Researcher: How does a binder grip a patch rich in flexible, oily methionines while also accommodating the charged groups and exposed backbone around it? That is the problem at this site on an SCP-2 family sterol carrier protein from Marinomonas.

The target sequence is MSEAKAVFESMLARFDADEADDMEAVFQFDLDDDSNYHLSINEGKCAMAEGEHDDPTVTLSMDLDTLKDVMSGELDGMAAFMQGKIRADGDIMLATKLTQIFPQ

The starting design, an 80-residue minibinder, is GYTLEEALRAARFVRELMEQMGEDRAEEFYRLFSPEDLDMLEEVIERLEREEEDEEARRLAREAREFLREVREVQRRRNQ

The predicted pose of the binder on its target:
Amino acid sequence: MSEAKAVFESMLARFDADEADDMEAVFQFDLDDDSNYHLSINEGKCAMAEGEHDDPTVTLSMDLDTLKDVMSGELDGMAAFMQGKIRADGDIMLATKLTQIFPQ
Amino acid sequence: GYTLEEALRAARFVRELMEQMGEDRAEEFYRLFSPEDLDMLEEVIERLEREEEDEEARRLAREAREFLREVREVQRRRNQ
């Protein structure tokens, strides 16, 4: 099991269905140094899969350490974007909600 | 602080969010970001407007600064 898979499994376990109420969205994570994953949200549920989704709502590109730092709260998400550690393509409003949907 | 390259990324980020937001975009932006994030954005945007030589980048910074002023007006009303 890749280290990235364990990170995404932890995020999934912390998924906040109330924050994602009525949400229909797909987060595609393109990791520079590991396998890619996507998290699909529909009807208050979130599903994880490895690979490339055909129609993601937002694609977030970063290395695994950046993902871990942002999701743990050690790195502010805005700071990560400004530093170029995270690149987002698509619905960037959805990207700003990442740590609310998947809290620490 | 931040480099001019990082300030430019911040300004582009603000612009992209503005384009995705509806008619109440200052209210929406205020709800998304902490006061500390707003302070950081204002600082880097003002620096970009002051120091950047590229005309398009300076225009972007002015637009972002004007929008952030609207966001601060929302903050002021909410804190009264």

Modeller: All structures and outcomes here come from computation, and none reflects a measured affinity. Each mutant is built on the best design so far, the incumbent, and compared with it.

Researcher: What does Y2F do, in the binder's opening loop?

Modeller: The modelled interface is about as good as before. Either ring rests against target Met82, so the hydroxyl appears dispensable. The starting design remains the incumbent.

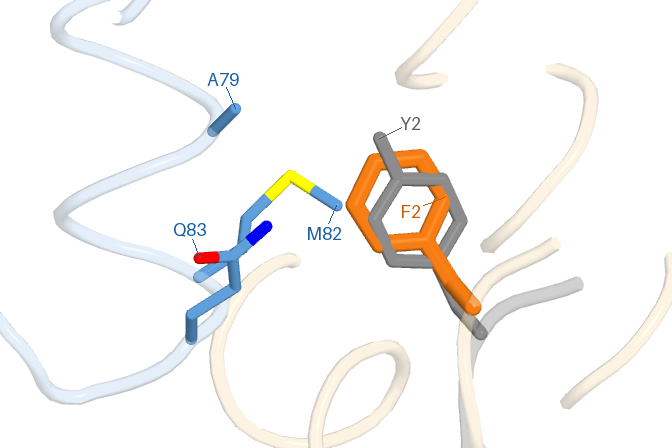
Y2F beside target Ala79, Met82 and Gln83, with the old side chain gray, the new one orange and target residues blue. Dashes in these pictures mark polar contacts in a single prediction; a bond that most other predictions lack is treated as absent in the text.

Researcher: And reversing a charge in helix 1 with E16K?

Modeller: It is expected to make little difference, and Glu16 stays. Both side chains contact target Ile92, probably through their hydrocarbon stems, which would explain the indifference to charge.

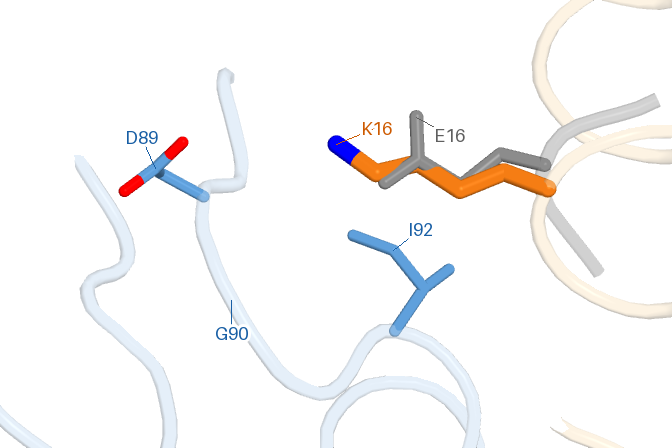
E16K with target Asp89, Gly90 and Ile92.

Researcher: What about Q20W, further along that helix?

Modeller: It is predicted to destabilize the complex. Binder Gln20 hydrogen-bonds to the backbone of target Gly90, Ile92 and Met93. Tryptophan lies against target Asp91 and Met93 but makes none of those bonds. Its larger surface apparently cannot replace an amide that both donates and accepts hydrogen bonds.

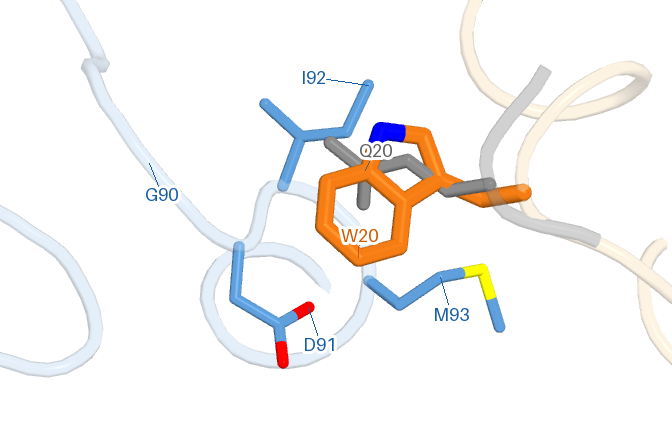
Q20W with target Gly90, Asp91, Ile92 and Met93.

Researcher: How does R31Q in helix 2 fare?

Modeller: The modelled interface improves, and this mutant becomes the incumbent. Neither side chain keeps contact with the target. Elsewhere, binder Phe33 gains target Met82, while binder Tyr2 and Glu6 lose it, and Glu6 also leaves target Gln83. These shifts do not clearly explain the gain.

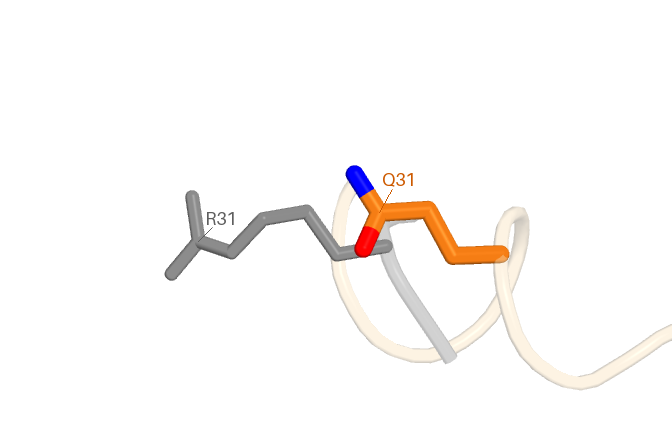
R31Q, with no target residue near enough to draw.

Researcher: And E28I, in the same helix?

Modeller: It is expected to hurt badly. Both residues only graze target Met93. Binder Tyr2 and Glu6 recover their earlier contacts, while binder Phe33 loses target Met82 and binder Gln20 loses target Asp91. The cause of so large a penalty is unclear.

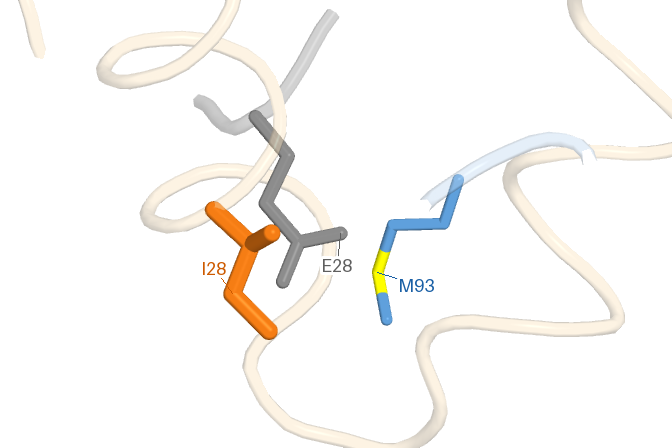
E28I with target Met93.

Researcher: What happens with A10F in helix 1?

Modeller: The modelled interface deteriorates sharply. Phenylalanine contacts target Met82, as alanine does, and binder Leu32 loses target Met93. A plausible reading is that the ring is too bulky for a spot where the helix passes close to the target.

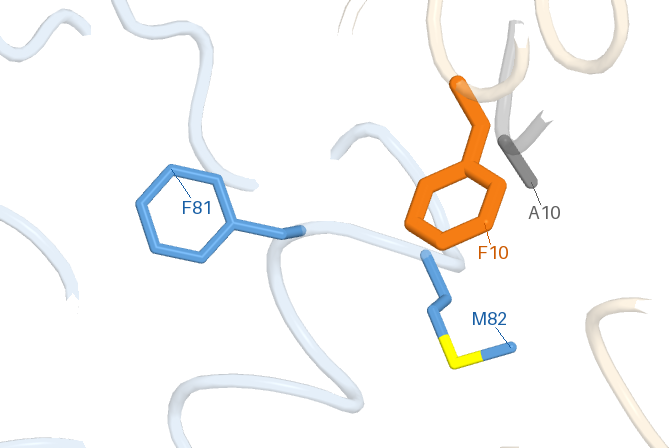
A10F with target Phe81 and Met82.

Researcher: And A10G at that position?

Modeller: This substitution is predicted to stabilize the complex, and it joins R31Q in the incumbent. Glycine only skims target Phe81, Met82 and Gly84. Binder Tyr2 now reaches target Gln83, and binder Arg9 meets target Gly84, though it also nears the like charge of target Arg87. Binder Leu32 loses target Met93 here too, so that loss cannot distinguish this mutant from A10F. With glycine ahead of alanine and phenylalanine far behind, I infer that less bulk lets the helix settle better, despite glycine's usual cost to helix stability.

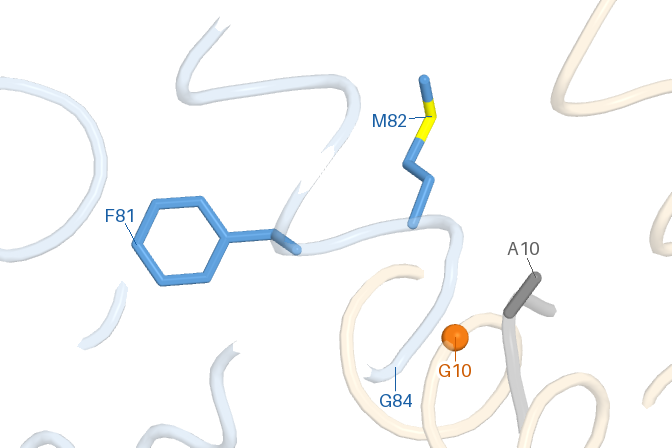
A10G with target Phe81, Met82 and Gly84.

Researcher: What does L17Q do, also in helix 1?

Modeller: It is predicted to destabilize the complex severely. Leucine sits against target Ile92 and Met93, whereas glutamine retains only Ile92. A polar amide probably suits this greasy patch poorly. A new backbone hydrogen bond from binder Gly10 to target Met82 and a salt bridge from binder Arg25 to target Asp91 do not compensate.

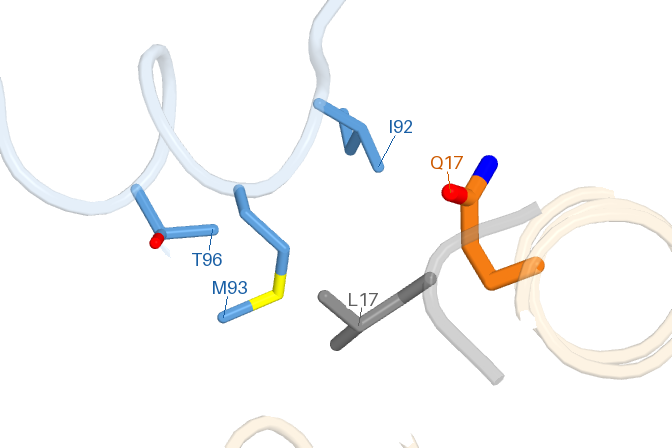
L17Q with target Ile92, Met93 and Thr96.

Researcher: How about D37H, in helix 3?

Modeller: It is expected to help, and is carried forward with R31Q and A10G. Binder Asp37 holds a negative charge close to target Asp76. Histidine instead touches Asp76 and hydrogen-bonds to it, while preserving contact with target Met78 and Met82. Trading repulsion for a hydrogen bond is the likely benefit, even though binder Phe13 loses target Thr96 and binder Leu41 loses target Met82.

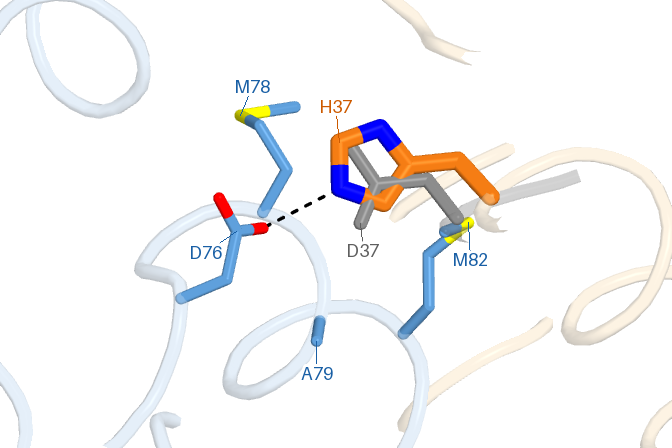
D37H with target Asp76, Met78, Ala79 and Met82.

Researcher: What comes of F13Y in helix 1?

Modeller: The modelled interface deteriorates greatly. Binder Phe13 spans target Met78, Phe81 and Ile92. Tyrosine loses Met78, and binder Leu17 loses target Thr96. The added hydroxyl may be hard to accommodate among nonpolar neighbours, displacing the ring.

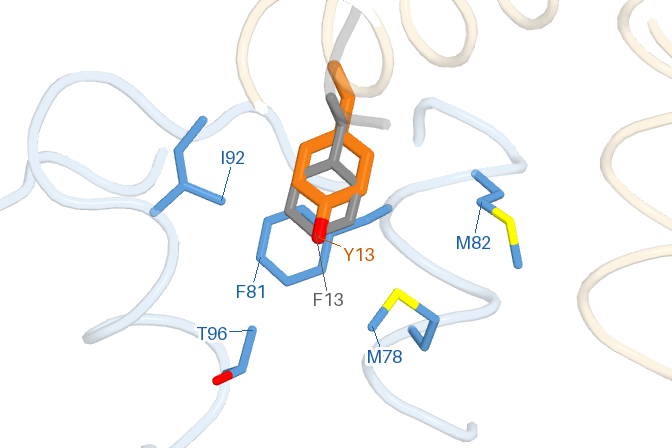
F13Y with target Met78, Phe81, Met82, Ile92 and Thr96.

Researcher: What does E28I do on the present incumbent?

Modeller: It is again expected to hurt, though less heavily. Binder Glu28 has no lasting target contact here, and isoleucine gains one with target Met93, so the contacts do not explain the decline. Perhaps glutamate better supports the binder's own helix.

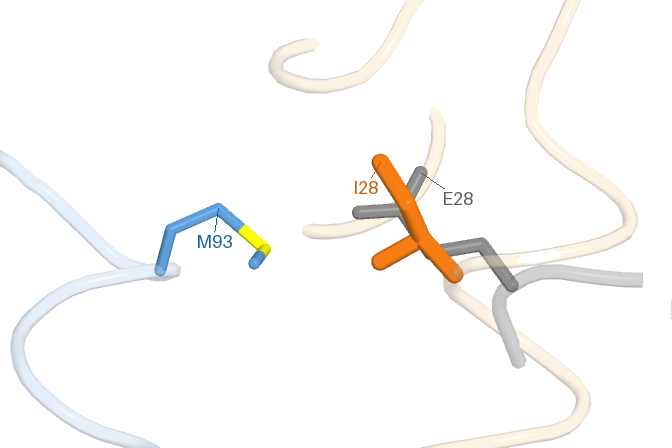
E28I beside target Met93.

Researcher: And F67L in helix 4?

Modeller: The prediction is essentially unchanged, so Phe67 stays. Neither residue engages the target consistently. Binder Phe13 picks up target Met82 and Thr96, with no evident benefit.

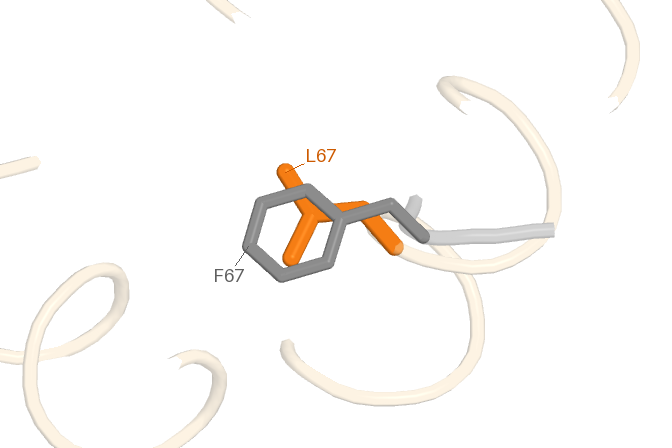
F67L, with no target residue within drawing range.

Researcher: Back in helix 1, what about F13L?

Modeller: This one is predicted to destabilize the complex strongly. Leucine keeps target Phe81 and Ile92 and adds target Ala88, while binder Arg9 gains a hydrogen bond to the backbone of target Gly84. Yet leucine, like tyrosine, loses target Met78. That shared loss suggests phenylalanine has the shape and nonpolar edge needed to bridge this patch.

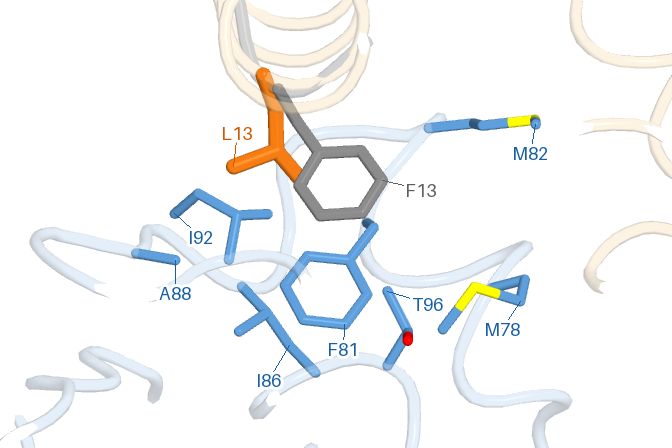
F13L with target Met78, Phe81, Ala88, Ile92 and their neighbours.

Researcher: And E6N, earlier in that helix?

Modeller: It is expected neither to help nor to hurt, and is not kept. Both residues merely brush target Met82, Gln83 and Gly84, so little seems to depend on this charge.

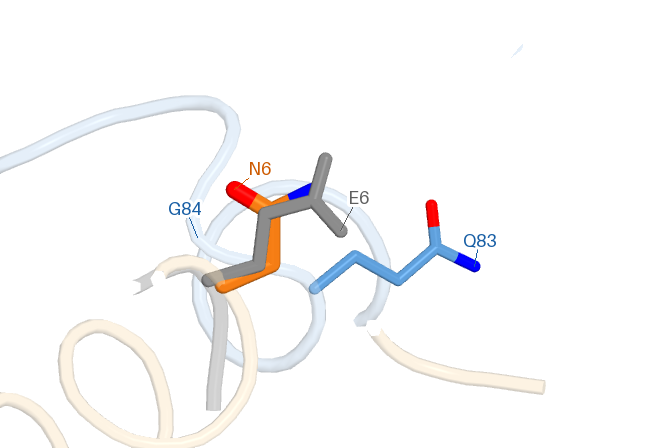
E6N with target Gln83 and Gly84.

Researcher: How does L17K fare?

Modeller: The modelled interface deteriorates markedly. Leucine contacts target Ile92, Met93 and Thr96 in this incumbent, and lysine holds only Ile92. Binder Gln20 also loses its hydrogen bonds to the backbone of target Gly90 and Ile92, although binder Arg9 gains one to target Gly84. A charge on this hydrophobic patch seems to disturb the neighbouring polar contacts too.

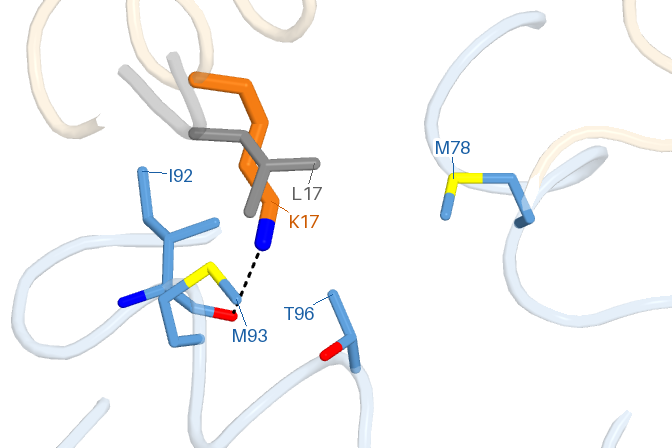
L17K with target Met78, Ile92, Met93 and Thr96.

Researcher: What does Y2F do in this background?

Modeller: Once more the predicted stability holds level, and Tyr2 stays. Either ring now leans on target Gln83, again with no apparent need for the hydroxyl.

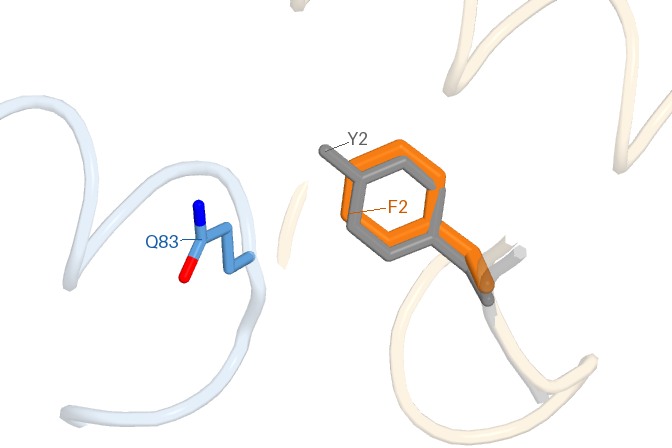
Y2F with target Gln83.

Researcher: And Q20P?

Modeller: Proline is expected to hurt. It gives up glutamine's hydrogen bonds to the backbone of target Gly90, Ile92 and Met93, and keeps no regular target contact. It may also distort the helix, but the missing bonds are what it shares with tryptophan.

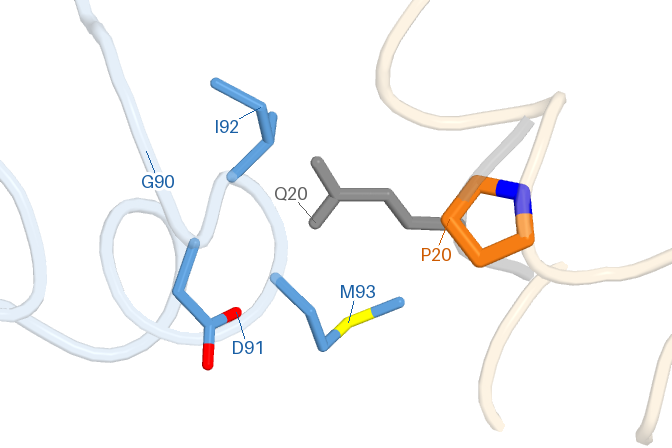
Q20P with target Gly90, Asp91, Ile92 and Met93.

Researcher: What about L17T?

Modeller: It is predicted to destabilize the complex, though less than glutamine or lysine there. Leucine's packing against target Ile92, Met93 and Thr96 dwindles to glancing contact with Ile92 and Met93. Threonine probably underfills the space, but avoids pushing a long polar side chain into it.

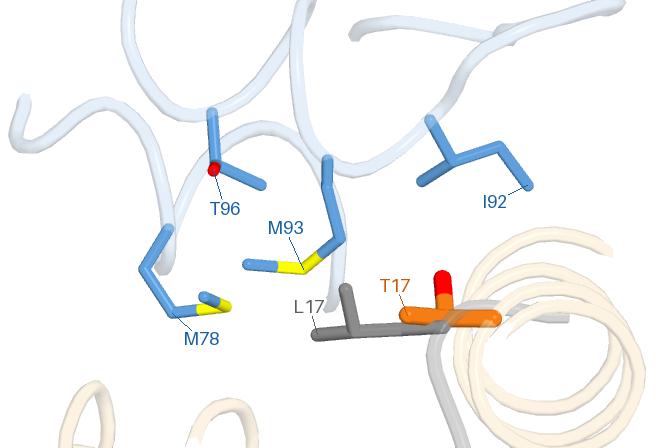
L17T with target Met78, Ile92, Met93 and Thr96.

Researcher: Which design comes out best overall?

Modeller: The one carrying A10G, R31Q and D37H. Its interface is confidently predicted, and is modelled as far better than that of the starting design.

Its sequence is GYTLEEALRGARFVRELMEQMGEDRAEEFYQLFSPEHLDMLEEVIERLEREEEDEEARRLAREAREFLREVREVQRRRNQ

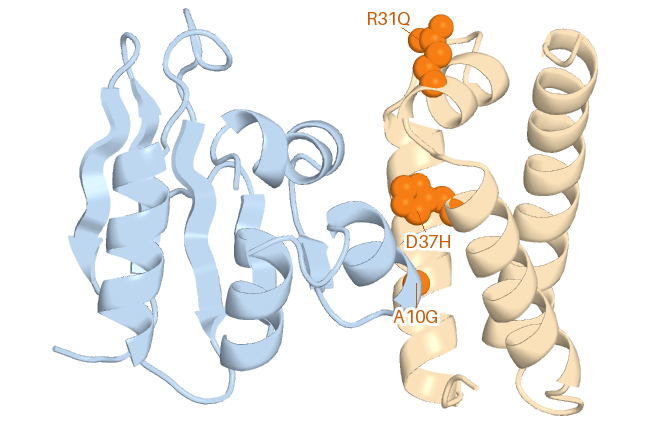
The whole final complex, with the target pale blue, the binder pale orange and the side chains that differ from the start as orange spheres.

Researcher: So what does this target want from a binder?

Modeller: The predictions favor a hydrophobic centre, with binder Phe13 across target Met78, Phe81 and Ile92, and binder Leu17 against target Ile92, Met93 and Thr96. Binder Met21, Phe33 and Met40 add nonpolar contacts, although no mutant tests them.

At the edges they favor matched polar groups: an amide at binder position 20 for the target backbone, and histidine at binder position 37 opposite target Asp76. Glycine is preferred at binder position 10 and, for unclear reasons, glutamine at 31. Binder positions 2, 6, 16 and 67 tolerate the substitutions tried.

In the binder, the predictions argue against bulk at 10, tyrosine or leucine at 13, polar or charged residues at 17, losing the hydrogen bonds at 20, isoleucine at 28 and a negative charge at 37.